# Design review: a nanobody against a Halanaerobiales phosphoesterase

Target, a phosphoesterase from Halanaerobiales: MKIGVISDTHLPGVGRKLPKKLLEELRKVDLIVHAGDLTEEKYLNCLKSLNEVKAVAGNRDSFPLQEKLNEQLSFEIANKKISVIHGHQFGGRNVLQSLNYSFPESDVIIFGHTHRPVNEELGGKLFFNPGSPTDKRLEKNHTFGIIDIGDKVNGEIKILEEGS

Starting nanobody, numbered sequentially rather than by an antibody scheme: EVQLVESGGGLVQAGGSLRLSCVASGIVDGLDYMAWYRQPPGNERDWVATIFPDSTRYADSVKGRFTVSRDNAKNTLYLQMNSLEPEDTATYYCWDLERDIWGQGTLVTVSS

A model of the two together, with the target as the first chain:
């Protein structure tokens, strides 16, 4: 089962649009997870037009979205427990330790906020931040993620072409 | 520049049918990623249906009653709406997902 993972899309924004390559990839996965900071409800509706969506509220999401979305989610796929949180709650230092403490039973922890891709396995647990497909900040590339969940969990950070 | 124009809306009684059209004008290289949305009076826009190059998706509220299709020769997207109910009353919009372009909308009113 494949999860398409995105975060920190920050739409609308000057010069920002969801790239065609991203739309093509997201319609083909089994589930879309958005780890927060969309930031307007119409962009959540855009994702729902592509596929099934699970999303959490980020700190920059509009007030109506923060009313509709939970700050965290947990669910299971193939007996793997997946937890999702934007991550703004943790102050920016020792984020992986804070995530581990907050979700001790999870096999996969998906987060965002930093706009920095993370794909690290620590203590049998996958910590995954897809980066941003539209707002890369100081990162070299715009990115999104794919997590393949079956007998094993495999995360991949996918690079989007500049200007796509 | 691509422009989208919806038509085919109107007043219809419950249980009736209606077909909406969305014509794309300008330089169009296919209508590969297109969707229908609707906005009920006093409410937000809700997703209705999406058409991809080789598949379709529908909101649960319309599945089995609505059919999205396209005619590439006419650059036209269609929404066939059957077994209409009063809750289907809304302004219906077509949306080009790739280009992020909306039509002006066409009003559908379903009377009980």
């Amino acid at each position: 089962m494949k999860i398409g993972v995105i975060s920190d899309t920050h739409l609308p924004g000057v010069g920002r649009k969801l790239p065609k390559k991203l739309l093509e990839e997201l319609r083909k996965v089994d589930l879309i997870v958005h780890a927060g900071d969309l930031t307007e409800e119409k962009y959540l509706n855009c994702l729902k037009s592509l596929n099934e969506v699970k999303a959490v509220a980020g700190n920059r999401d509009s007030f109506p979205l923060q009313e509709k979305l939970n700050e965290q989610l947990s669910f299971e796929i193939a007996n793997k427990k997946i937890s999702v949180i934007h991550g703004h709650q943790f102050g920016g230092r020792n984020v992986l330790q804070s995530l581990n403490y907050s979700f001790p039973e999870s096999d996969v922890i998906i987060f965002g906020h930093t706009h920095r891709p993370v794909n690290e396995e620590l203590g049998g647990k996958l910590f995954f931040n897809p980066g941003s497909p539209t707002d890369k900040r100081l990162e070299k590339n715009h990115t999104f993620g794919i997590i393949d969940i079956g007998d094993k969990v495999n995360g991949e950070i996918k690079i989007l072409e500049e200007g796509s | 520049e691509v422009q989208l124009v919806e038509s085919g809306g109107g007043l219809v009684q419950a249980g009736g049918s209606l077909r909406l059209s969305c014509v794309a004008s300008g330089i169009v290289d296919g209508l590969d990623y297109m969707a229908w949305y609707r906005q009920p009076p006093g409410n937000e826009r809700d997703w209705v249906a999406t058409i991809f190059p080789d598949s379709t998706r529908y909101a649960d509220s319309v599945k089995g009653r609505f059919t999205v299709s396209r005619d590439n020769a006419k650059n036209t997207l269609y929404l066939q709406m059957n077994s209409l109910e009063p809750e289907d009353t809304a302004t219906y919009y077509c949306w080009d997902l790739e280009r992020d372009i909306w039509g002006q909308g066409t009003l559908v009113t379903v009377s009980s």

All structures and binding outcomes here are computational predictions, not measurements.

## 1. Y33P

Binder Y33, in CDR1, rests against target K20. Following Y33P, predicted affinity decreases relative to the starting design, which remains the parent. The candidate has no reliable pose, so contacts cannot show whether the lost ring or proline's backbone constraint is responsible.

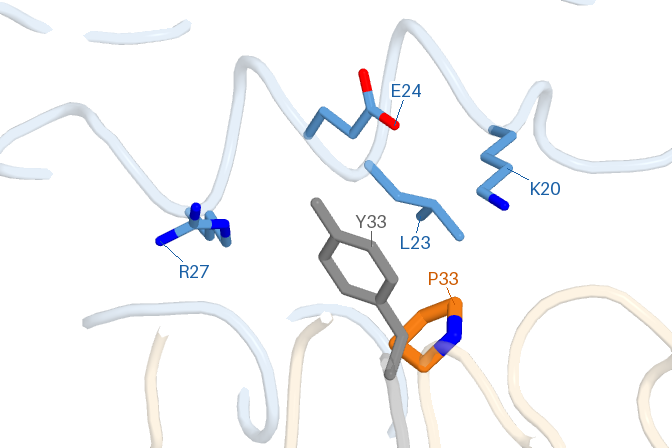
Y33P near target K20, L23, E24 and R27, with the old side chain gray, the new one orange and target residues blue. Throughout, dashed lines are the polar contacts of just the one model drawn; the text follows the consensus of the predictions, so the two can differ.

## 2. R57D

In CDR2, binder R57 hydrogen-bonds to the backbone of target K48 and S49 and lies against L50 and N51. Once R57D is made, the binder is expected to grip more loosely than the parent. No dependable pose emerges. Aspartate is probably too short, and cannot donate hydrogen bonds to the carbonyls at this helix end.

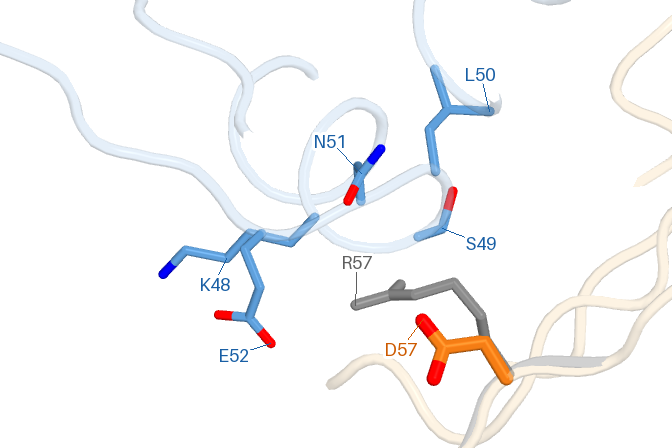
R57D laid onto the parent's pose, with target K48, S49, L50, N51 and E52.

## 3. E98Y

Binder E98, in CDR3, lies against target K20 and forms a salt bridge with it. The predicted effect of E98Y on binding is neutral, and the parent stays. Tyrosine keeps the K20 contact without the charge pair, while binder Y33 gains contact with target E24. Added packing may offset the lost bridge.

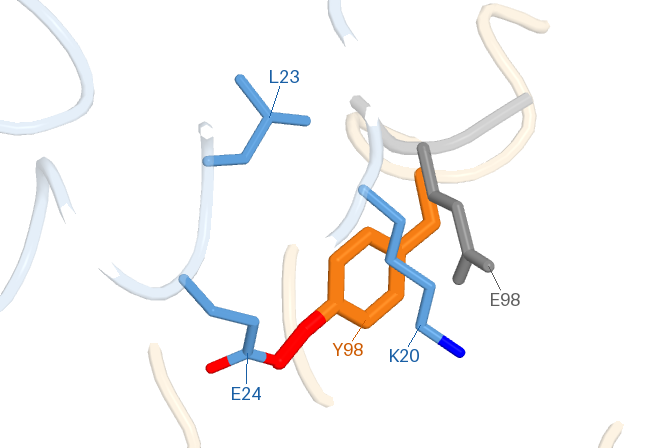
E98Y with target K20, L23 and E24.

## 4. W95Y

Binder W95, in CDR3, sits against target C46. The W95Y candidate's predicted affinity rises above the parent's, and the substitution is carried forward. Tyrosine only grazes C46, so the contacts do not explain the gain. A smaller ring may let the binder settle more easily against this helix.

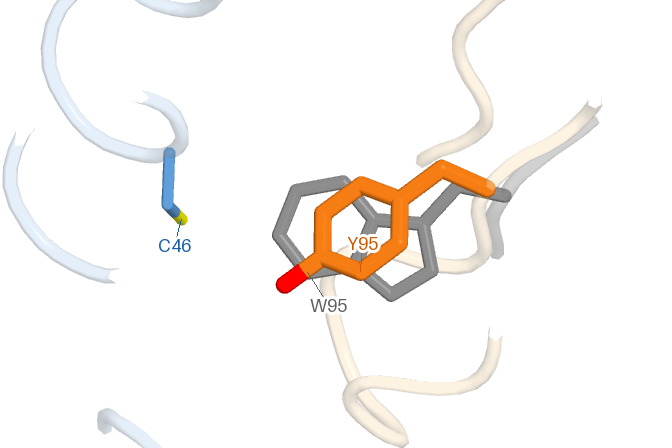
W95Y with target C46.

## 5. F52M

The ring of binder F52, in CDR2, presses on target R27 and L50. As a result of F52M, computed affinity decreases sharply, and F52 stays. The candidate cannot be placed with confidence. Flexible methionine may be a poor replacement for a flat ring against leucine and the long arginine side chain.

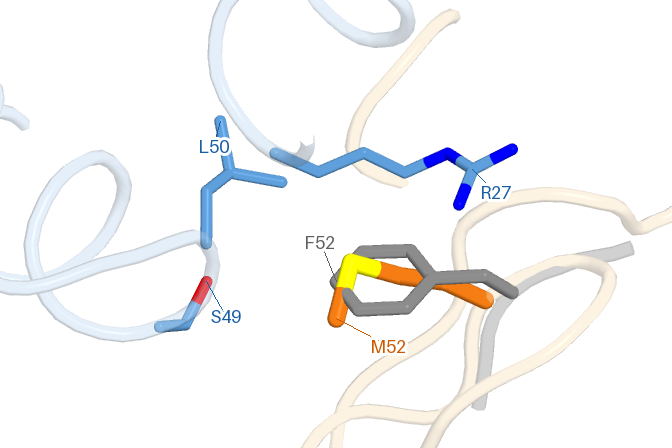
F52M with target R27, S49 and L50.

## 6. E98Y

E98Y returns on the parent carrying Y95, where binder E98 still packs and pairs with target K20. Predicted affinity increases over that parent, and the substitution is kept. Y98 rests on K20, while target S49 gains a hydrogen bond from binder Y37 and contact with binder L97. Only W95Y separates this from candidate 3, suggesting that the value of Y98 depends on how the rest of CDR3 sits.

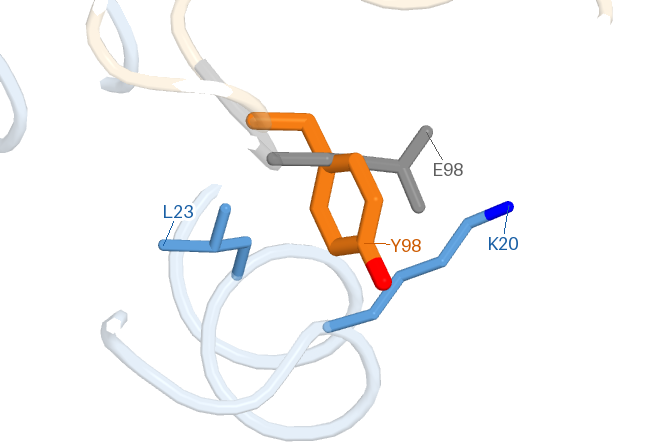
E98Y with target K20 and L23.

## 7. D32E

Binder D32, in CDR1, only brushes target K20. With D32E, the binder is expected to hold about as tightly as the parent, so D32 stays. The longer glutamate forms a salt bridge with K20, but the cost of ordering and desolvating it may cancel the benefit.

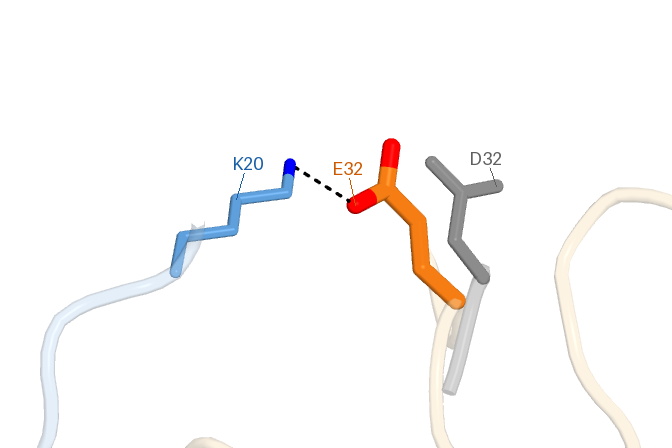
D32E with target K20.

## 8. L97S

Binder L97, in CDR3, leans on target S49 and L50. The modelled effect of L97S on binding is favorable, and this candidate becomes the parent. S97 hydrogen-bonds to S49, and binder Y37 shifts its bond to that residue's backbone. Binder Y95 gains a hydrogen bond to the target C46 backbone, and binder D32 a salt bridge with target K20. A small polar side chain plausibly makes room for this network.

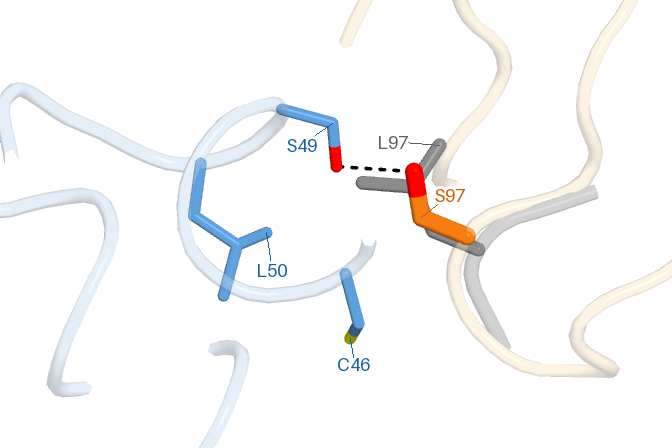
L97S with target C46, S49 and L50.

## 9. R57S

Binder R57 now hydrogen-bonds to the backbone of target K48, S49 and N51, and packs against L50 and N51. The R57S candidate's predicted affinity sinks far below the parent's, and it is dropped. The binder adopts a different pose, with no lasting target contact from S57. Since a neutral residue also does poorly, the loss with aspartate probably reflects more than its negative charge.

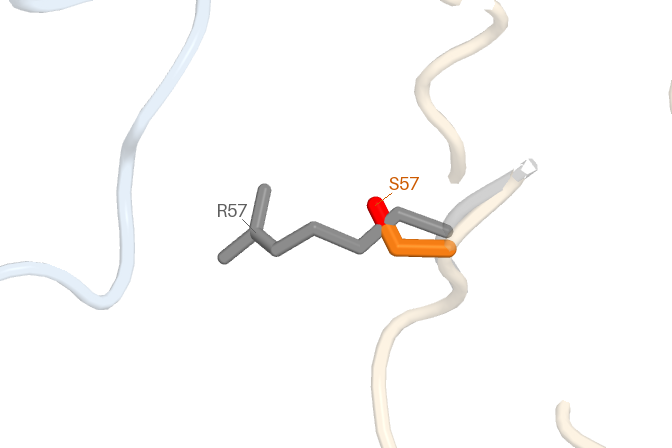
R57S, with the parent laid onto the candidate's pose.

## 10. D32S

In this parent, binder D32 forms a salt bridge with target K20. As a result of D32S, predicted affinity falls steeply, and D32 is retained. No trustworthy pose is found. Serine is polar but uncharged, so loss of the charge pair is the likely cause.

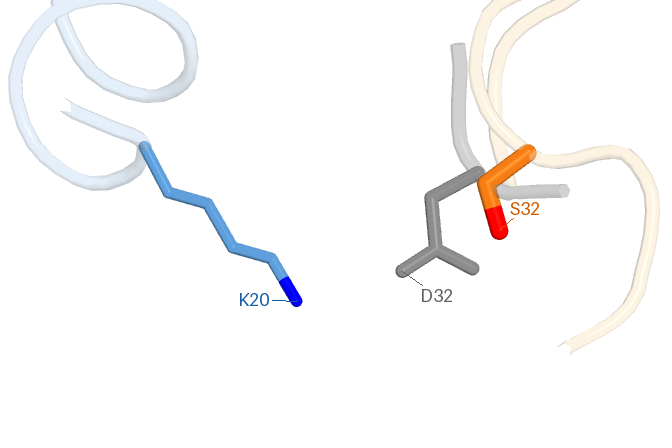
D32S with target K20.

## 11. F52Y

F52Y adds a hydroxyl to the binder ring that meets target R27 and L50. Computed affinity decreases greatly relative to the parent, which stands. The candidate's placement is uncertain. An aromatic ring alone seems insufficient, and the hydroxyl may crowd the site or be buried without a partner.

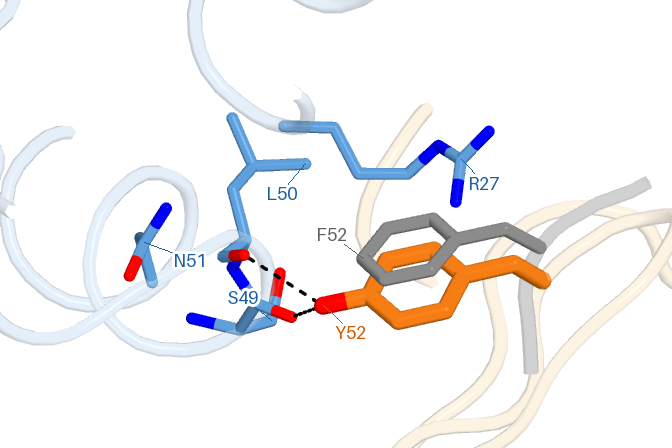
F52Y with target R27, S49, L50 and N51.

## 12. D32Q

D32Q puts a neutral amide in place of the binder carboxylate paired with target K20. The binder is expected to grip far more loosely than the parent, and the substitution is discarded. Q32 makes no stable target contact, binder Y33 leaves K20, and binder R57 loses its bonds to the target K48 and S49 backbone. Similarly sized glutamate is tolerated on an earlier parent, which points to charge as the requirement.

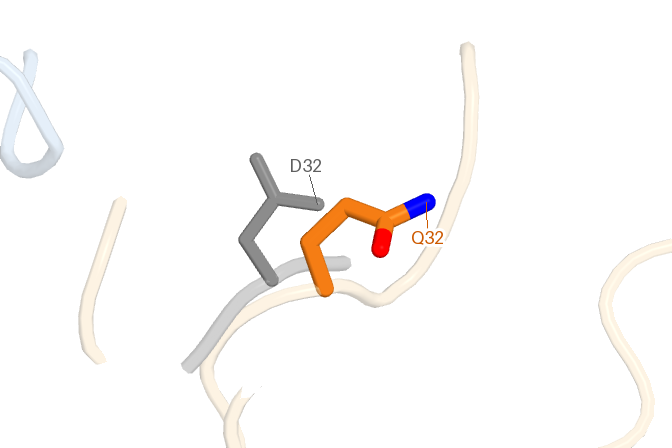
D32Q, with the parent laid onto the candidate's pose.

## 13. F52D

F52D replaces the binder ring lying against target R27 and L50 with a short acid. The predicted effect on binding is strongly detrimental, and the parent is unchanged. There is no reliable pose to inspect. Aspartate could in principle pair with R27, but that apparently cannot replace nonpolar packing.

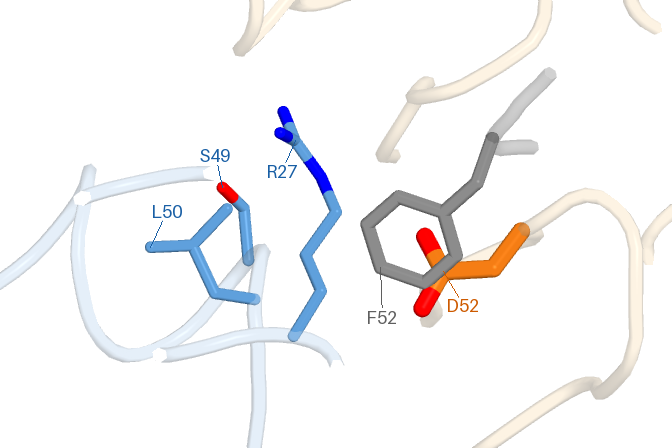
F52D with target R27, S49 and L50.

## 14. Y33P

Y33P is now made on the W95Y+L97S+E98Y parent, where binder Y33 touches target K20, E24 and R27. The candidate's predicted affinity rises above the parent's, and proline is carried forward. P33 packs against target L50, and binder Y98 reaches target E24. Binder R57 gives up its bonds to the target K48 and S49 backbone and its contact with L50. The contrast with candidate 1 may arise because Y98 can now cover part of the surface that Y33 vacates, though no candidate isolates that dependence.

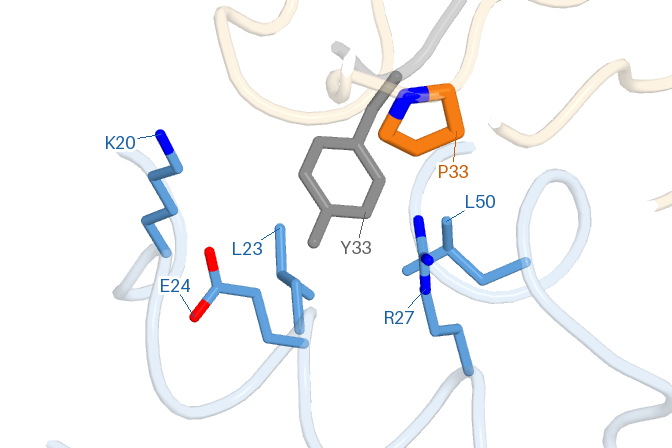
Y33P with target K20, L23, E24, R27 and L50.

## 15. F52L

Binder F52 still spans target R27 and L50. As a result of F52L, modelled affinity decreases, so phenylalanine stays. Leucine touches R27 but not L50. Binder S97 picks up L50 and binder Y98 hydrogen-bonds to R27, but binder D32 loses its salt bridge to target K20 and binder W47 its contact with target S49. Shape appears to matter here as well as hydrophobicity.

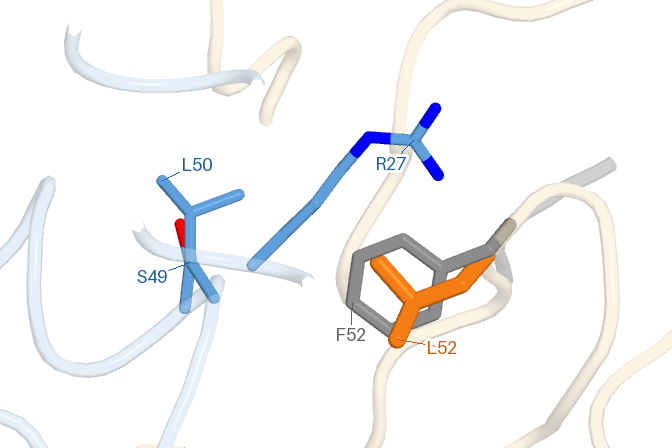
F52L with target R27, S49 and L50.

## 16. Y98E

Binder Y98 lies across target K20, L23 and E24, and Y98E restores the starting residue. Predicted affinity decreases sharply against the parent, which keeps Y98. No convincing pose results. With Y33 gone, this ring may be the main packing partner for that part of the helix, and glutamate could also be repelled by E24.

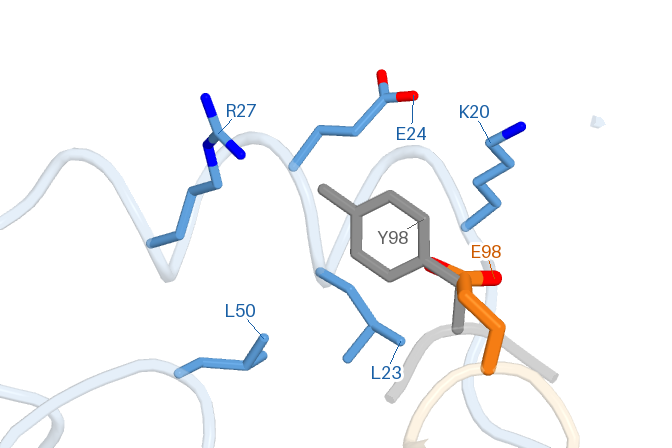
Y98E with target K20, L23, E24, R27 and L50.

## 17. T50A

Binder T50, in CDR2, sits against target S49 and hydrogen-bonds to its backbone. Once T50A is made, the binder is expected to hold much more loosely than the parent, so T50 stays. Alanine hardly reaches S49. Binder Y37 also loses its packing against target N45, and binder D100 its salt bridge with target K42. Threonine's hydroxyl and bulk probably help position the binder along the whole helix.

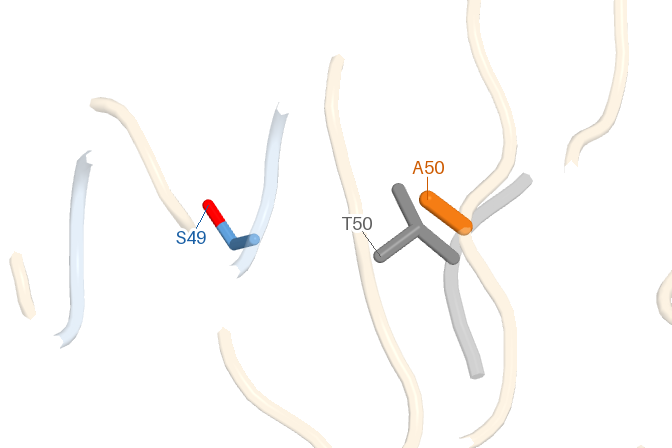
T50A with target S49.

## 18. R99E

Binder R99, in CDR3, makes only glancing contact with target K17, a loop residue. The computed effect of R99E on binding is neutral, and it is not adopted. E99 forms a salt bridge with K17, while binder W47 loses contact with target S49. The two changes may cancel, or the new pair may simply be worth little.

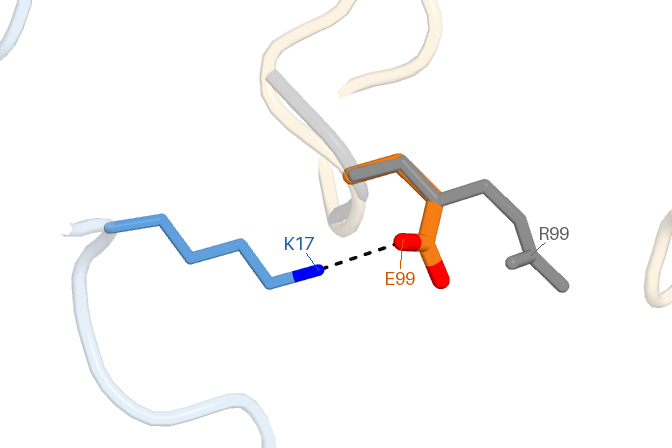
R99E with target K17.

## The resulting design

The best design is candidate 14, Y33P+W95Y+L97S+E98Y. It is predicted to bind far better than the starting nanobody, and its interface is modelled with confidence.

Final sequence: EVQLVESGGGLVQAGGSLRLSCVASGIVDGLDPMAWYRQPPGNERDWVATIFPDSTRYADSVKGRFTVSRDNAKNTLYLQMNSLEPEDTATYYCYDSYRDIWGQGTLVTVSS

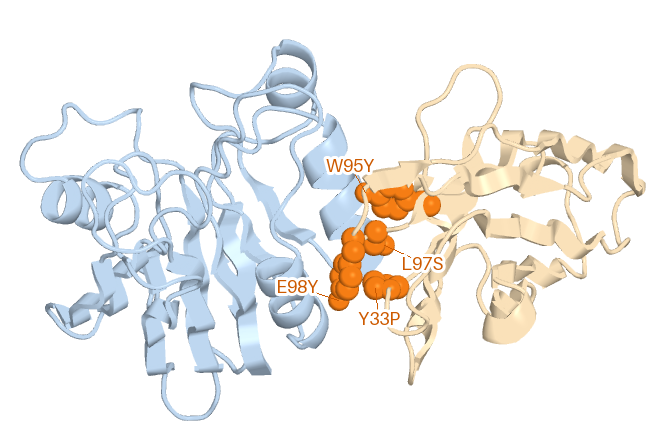
The final complex, with the target pale blue, the binder pale orange and the side chains of Y33P+W95Y+L97S+E98Y as orange spheres.

## What this target wants from a binder

The predictions favor a hydrogen-bond network centered on target S49, supplied by binder Y37, T50 and S97, with W47 and Y95 packing alongside. They prefer serine to leucine at binder position 97, tyrosine to tryptophan at 95, and threonine to alanine at 50.

Against target R27 and L50, they favor phenylalanine at binder position 52 over methionine, tyrosine, aspartate and leucine. Near target N51, arginine at binder position 57 is preferred to aspartate or serine, although its backbone hydrogen bonds are absent from the final model.

Target K20 is best met by an acid at binder position 32, with tyrosine at 98 covering target K20, L23 and E24. Proline at binder position 33 is favored alongside the three CDR3 substitutions, but not in the starting design. The salt bridges from binder E44 to target K68 and from binder D100 to target K42 are not tested directly.

The predictions argue against neutralizing binder position 32, shortening 50 or 57, replacing F52, or returning 98 to glutamate once P33 is present. New salt bridges from D32E or R99E bring no predicted gain, whereas a substitution that is neutral or harmful on one parent can merit another try after the interface changes.